Student: The target is Endonuclease V from Candidatus Verstraetearchaeota: MFNIEKAINAQILISRKIIEKKLEKEPKTICGMDISYKNDFGYGVAVILSYPDLKLIDVVITKKKPPIPYLPTFLGFREIPFLFELIKKAKSDLYIINGHGICHPRRCGIATHFGVCFNVPTIGIAKKLIKGFKLVNDNVLFNNEIVGKKYKNFYISIGNLITLEDAFNIIKNCTKYSLPEPLRLAHNISKNISRDDKNE

The starting nanobody, numbered sequentially, is: EVQLQASGGGLVQAGGSLRLSCAASRSIGRFVYAGWYRQAPGKQRELVASIYAGGSTEYPDSVKGRFAISRDNAENTVYLQMNSLKPEDTAVYYCNTDAPADGDFWGQGTQVTVSS

A model of the two together, with the target as the first chain:
Amino acid sequence: MFNIEKAINAQILISRKIIEKKLEKEPKTICGMDISYKNDFGYGVAVILSYPDLKLIDVVITKKKPPIPYLPTFLGFREIPFLFELIKKAKSDLYIINGHGICHPRRCGIATHFGVCFNVPTIGIAKKLIKGFKLVNDNVLFNNEIVGKKYKNFYISIGNLITLEDAFNIIKNCTKYSLPEPLRLAHNISKNISRDDKNE
Amino acid sequence: EVQLQASGGGLVQAGGSLRLSCAASRSIGRFVYAGWYRQAPGKQRELVASIYAGGSTEYPDSVKGRFAISRDNAENTVYLQMNSLKPEDTAVYYCNTDAPADGDFWGQGTQVTVSS
């Protein structure tokens, strides 16, 4: 049985380990990670591109049964098992995750959860804000702190080992359509695979 | 602008084989996804083969074991080998690809007609 009190406590502990710092070098690779669900299975995809020229380096795919149903603000506990399998084969200088980073009630969205647990630089990308977060101009505010930034039709927040300024610049440079390119590809592949896989 | 050219269609007897190819009009990045689709008159377009950058393939039951999707090492050309063709395979066949920064493209169709 999923224990919400233990999950909240874990998120708070993880949030205390966030490191916000500038990247020492521009990343040479960026990796987008997303999961799509159909029936009882999730289909996780990591797409690694060179940066800034956005050439394909690798695609890693995993299929798993999610451990819990979707619960608002607890996405990390549903999706970390997928990201754990993906990162074994998908090594990159920076990870762009479908979901929030610090733009989360306990500063522990999936991008932070992943970035702290695996000690890697992460950015969270989400299309919707969580209840209680305010948009003022293009800045996302929570408790008078800037925790994210709007760009086009999505929101950027740091996960770990990056500043919001560096995250914004990298996302701007790799967004060719409506999403950062490695994330657009990961999303589309995960949806296609979930649709195409019939026999399990 | 990228254009995909599908070719290799034609008239074939039932039980025969055809190989379709789909090539980009200019050099583009390695495909992360490619698919072949078909559309018979009065029917909706349906997927018949998918291939992903990792090499995995998917097929609907109607063609599994008879059709094989592949791509060349340069990843600019996608193929569909169609064996043991049936009259029900008669359709216009379309290719679709997705590549980093270049995007999602559809080719012009090529007609496949299988006579009994």

Tutor: All the structures and binding effects here come from computation, not measurement.

Student: What does Y33V do in the nanobody's CDR1?

Tutor: It ranks lower, so the starting design remains the baseline. Neither has a reliably predicted placement on the target, which leaves no contacts to explain the drop.

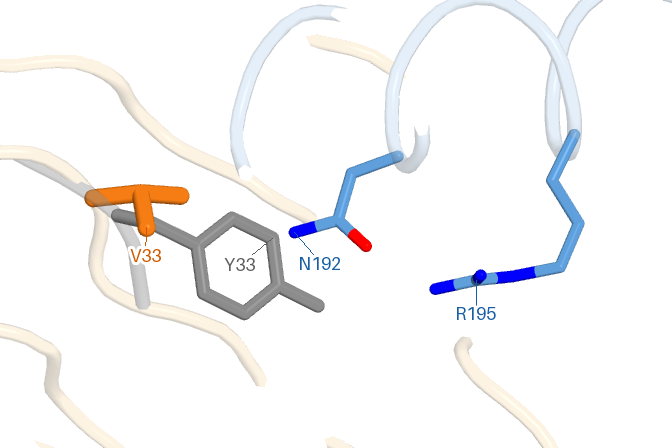
Y33V near target N192 and R195, with the old side chain gray, the new one orange and target residues blue. Only one of the repeated predictions is pictured each time, with dashes for its possible hydrogen bonds; the text goes by what most predictions agree on, which may be fewer bonds.

Student: What about A101V in CDR3?

Tutor: The calculation strongly favors it, and it becomes the baseline. A definite pose emerges, with V101 resting against target L54 and making backbone hydrogen bonds to target Y177 and E181. Valine's extra methyl groups suit a leucine neighbor, and its branching may steady the backbone for those bonds.

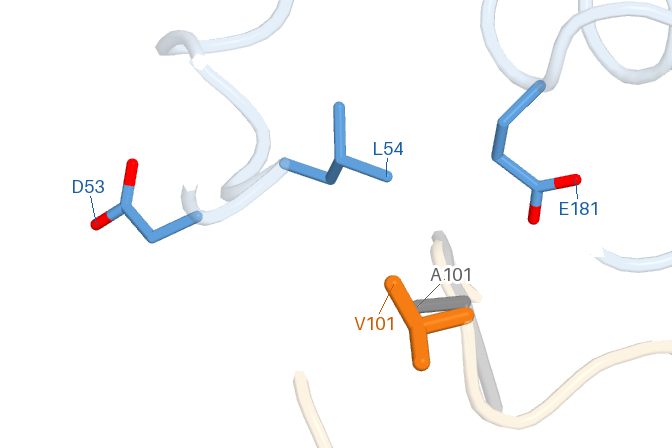
A101V with target D53, L54 and E181.

Student: Suppose we add R30K+S50V+D102T?

Tutor: That design ranks much lower, and the pose becomes uncertain. In the baseline, CDR1's R30 lies against target L56, CDR2's S50 hydrogen-bonds to target D196, and CDR3's D102 makes a backbone hydrogen bond to target Y177. Valine lacks serine's hydroxyl, but we cannot separate the three effects.

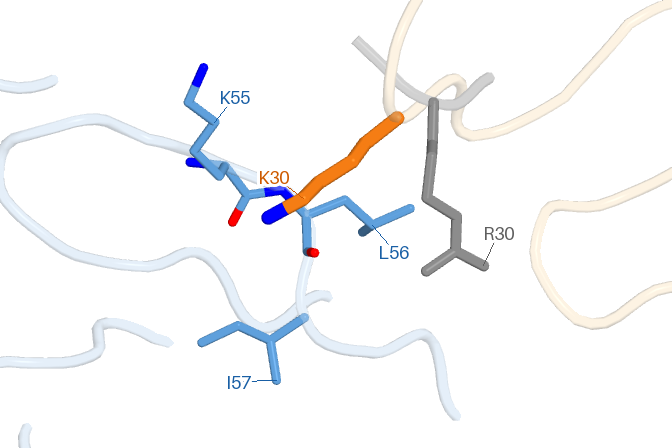
R30K laid onto the earlier pose, near target K55, L56 and I57.

Student: How does E58H in CDR2 fare?

Tutor: It is predicted to stabilize the complex, and we keep it. Both side chains contact target D196, but histidine removes a negative charge beside that aspartate, probably easing repulsion. The nanobody's Y52 also gains a hydrogen bond to the backbone of target N192.

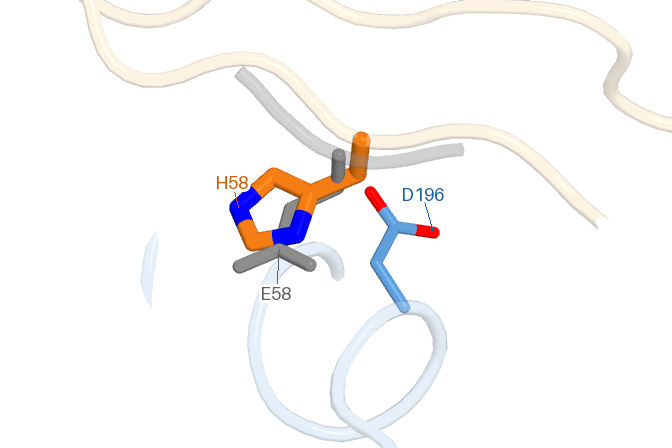
E58H beside target D196.

Student: And R30T in CDR1?

Tutor: It ranks higher and joins the baseline. Threonine touches target L56 as arginine does, while the nanobody's H58 picks up contact with target I193. A slight repositioning may help, though the local contacts don't explain the gain.

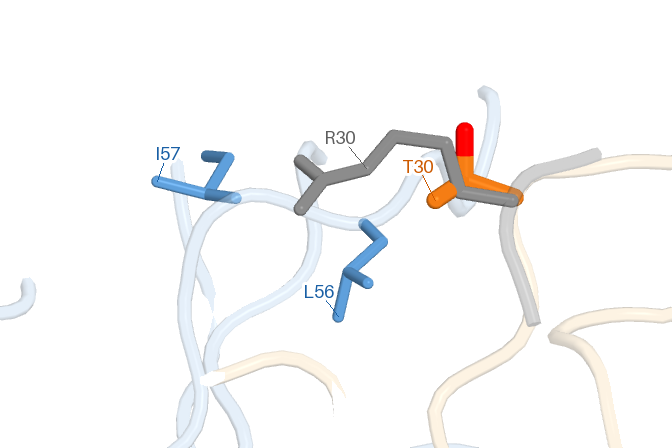
R30T with target L56 and I57.

Student: What happens with Y33G+S56F+D98E?

Tutor: The combination is favored and becomes the baseline. Glycine gives up Y33's packing on target N192 and hydrogen bond to target R195. In CDR2, S56 has no lasting contact, whereas F56 lies against target I61 and I193. In CDR3, the longer E98 preserves the salt bridge to target R184, trading a hydrogen bond to N188 for packing against L185.

Elsewhere, nanobody L47 meets target N192 and nanobody V101 meets target K176. Nanobody T30 loosens from target L56, and nanobody Y37 and S50 lose hydrogen bonds to target R195 and D196. Covering the isoleucines may outweigh those losses, but no single mutation can take the credit.

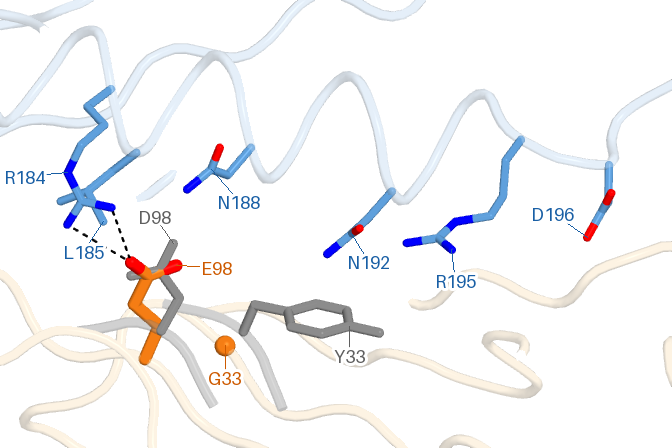
D98E and Y33G with target R184, L185, N188, N192, R195 and D196.

Student: Where does G29D+Y52S+D102N land?

Tutor: It ranks far below the baseline, with no dependable pose. The nanobody's G29 and D102 only graze target L56 and Y177, respectively, whereas its Y52, in CDR2, sits against target I61, I189 and I193. Losing that ring is a plausible cause, although the other mutations could contribute.

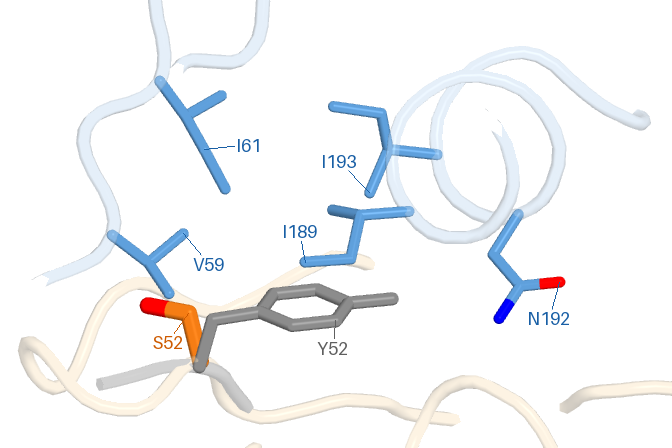
Y52S laid onto the earlier pose, near target V59, I61, I189, N192 and I193.

Student: What does Y52E do alone?

Tutor: The calculation strongly disfavors it, and the placement is again uncertain. Glutamate would replace an aromatic ring with a charge beside three target isoleucines, which probably cannot compensate for stripping away its water.

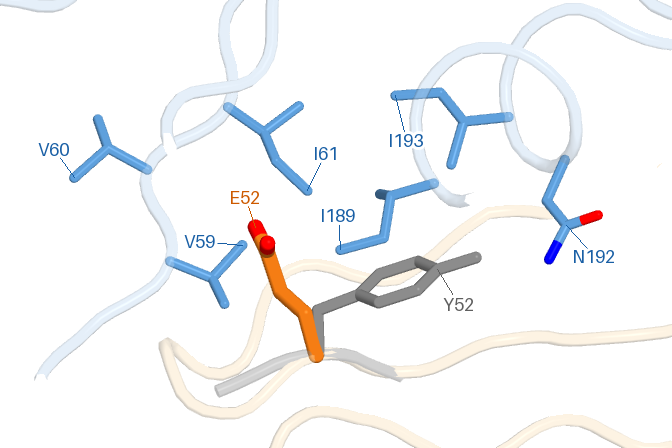
Y52E laid onto the earlier pose, near target V59, V60, I61, I189, N192 and I193.

Student: How about V32T+Y52R+G54S?

Tutor: It is predicted to destabilize the complex greatly, and no clear pose survives. In the baseline, CDR1's V32 nestles among target L56, V59, L185 and I189, while CDR2's G54 skims target D58 and V59. Threonine would bring a hydroxyl into that hydrophobic patch, and arginine a charge to the isoleucines. Either could be costly.

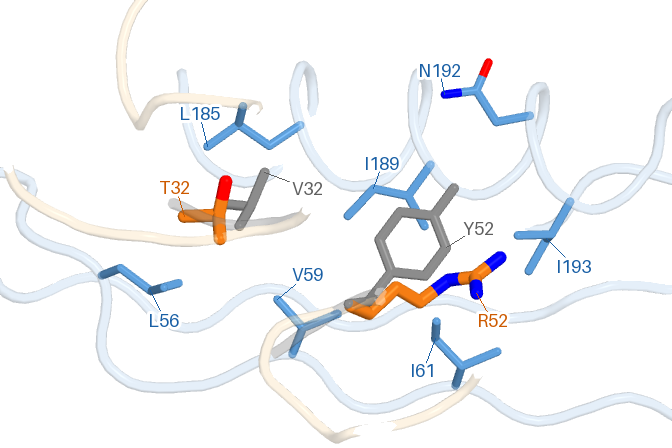
Y52R and V32T laid onto the earlier pose, near target L56, V59, I61, L185, I189, N192 and I193.

Student: And T30R+Y52W+G54S?

Tutor: This ranks much lower, though it holds a pose. W52 retains the three target isoleucines and adds N192. S54 presses on target V59, which glycine only skims, and R30 brushes target I57 as well as L56. The contacts don't explain the decline, and touching more residues need not mean fitting better.

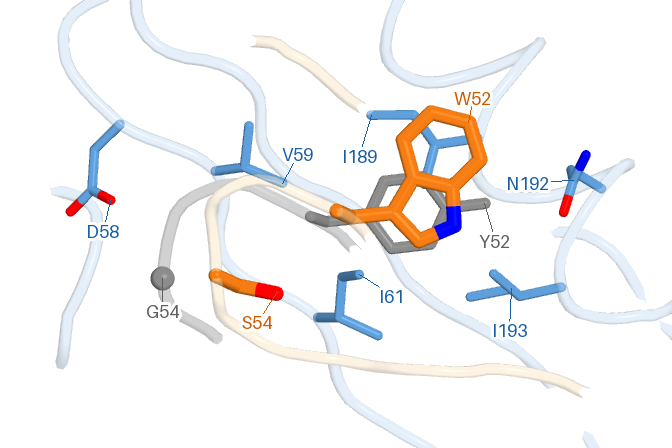
Y52W and G54S with target D58, V59, I61, I189, N192 and I193.

Student: What is the effect of Y52F?

Tutor: It is heavily disfavored, leaving the pose unresolved. Phenylalanine should suit the target isoleucines, so the missing hydroxyl seems to matter. Y52 hydrogen-bonds to target N192's backbone in an earlier design, but that bond isn't evident in this baseline, so the reason remains unclear.

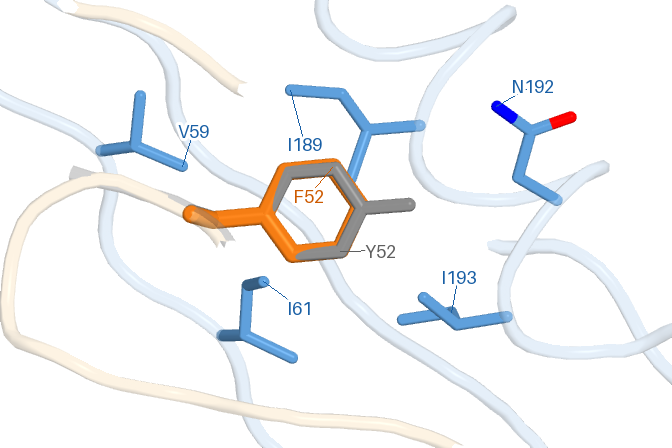
Y52F laid onto the earlier pose, near target V59, I61, I189, N192 and I193.

Student: What about A53L in CDR2?

Tutor: The ranking is essentially unchanged, so the baseline keeps alanine. A53 contacts target V59, and leucine also reaches target L56 and D58. There appears to be room for the bulk, without a predicted benefit.

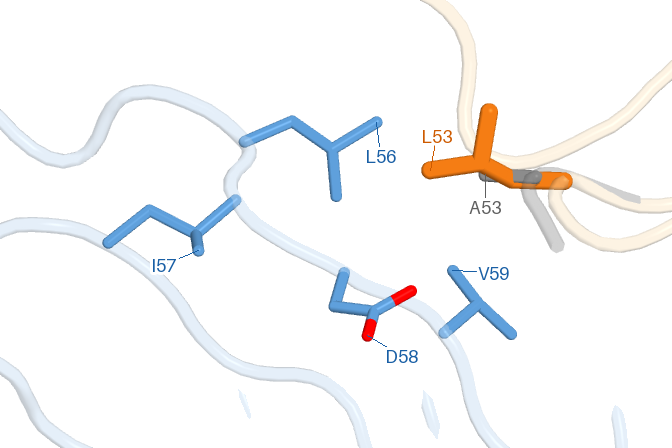
A53L with target L56, I57, D58 and V59.

Student: How does G103N in CDR3 do?

Tutor: It ranks far lower. Glycine lightly touches target Y177 and R184, and asparagine brushes only Y177. So small a contact change hardly explains the result, but the loop may need glycine's backbone freedom.

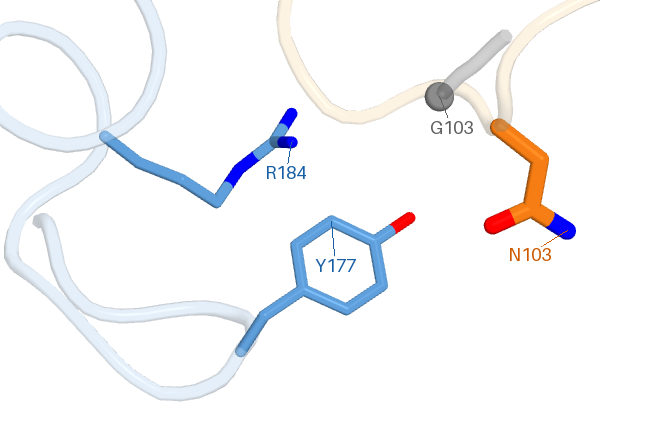
G103N near target Y177 and R184.

Student: And Y52V?

Tutor: It is predicted to destabilize the complex substantially, with no trustworthy pose. Valine is hydrophobic but lacks tyrosine's reach across target I61, I189 and I193, as well as its hydroxyl. Together with Y52F, this suggests hydrophobicity alone is insufficient.

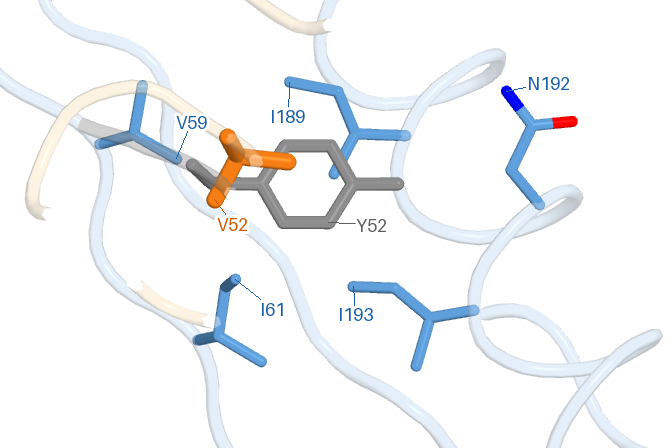
Y52V with target V59, I61, I189, N192 and I193.

Student: What comes of A34M+F56D+H58N?

Tutor: The calculation strongly disfavors it, and the pose cannot be pinned down. CDR1's A34 has no steady target contact to lose. Aspartate would put a charge where F56 covers target I61 and I193, and asparagine might not reproduce H58's packing and hydrogen bond to target I193's backbone. The individual costs are unknown.

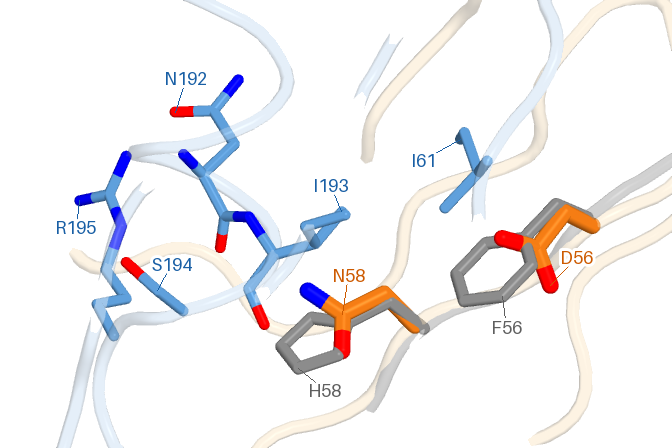
F56D and H58N laid onto the earlier pose, near target I61, N192, I193, S194 and R195.

Student: Which design ranks highest overall?

Tutor: The baseline carrying R30T+Y33G+S56F+E58H+D98E+A101V, which ranks far above the start and has a confidently predicted interface: EVQLQASGGGLVQAGGSLRLSCAASRSIGTFVGAGWYRQAPGKQRELVASIYAGGFTHYPDSVKGRFAISRDNAENTVYLQMNSLKPEDTAVYYCNTEAPVDGDFWGQGTQVTVSS

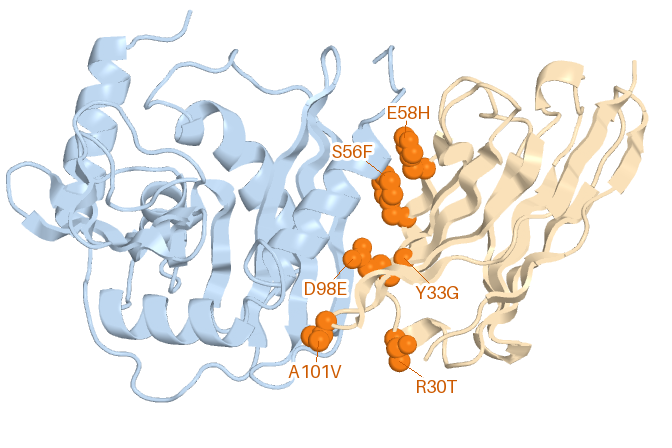
The final complex, with the target pale blue, the nanobody pale orange and side chains differing from the start as orange spheres.

Student: So what does this target want from a binder?

Tutor: The predictions favor covering the hydrophobic surface formed by its strands and helix. Nanobody Y52 and F56 supply aromatic rings for the target's isoleucines, with position 52 preferring tyrosine over every replacement tried. Compact, nonpolar V32 and P100 share target L56 and L185, while V101 combines packing on target L54 with backbone hydrogen bonds.

Among polar contacts, the predictions favor an acid at nanobody position 98 for target R184, and histidine over glutamate at 58, near target I193 and D196. They argue against replacing G103 with asparagine, bringing charges onto the hydrophobic patch, or expecting a gain from added bulk alone.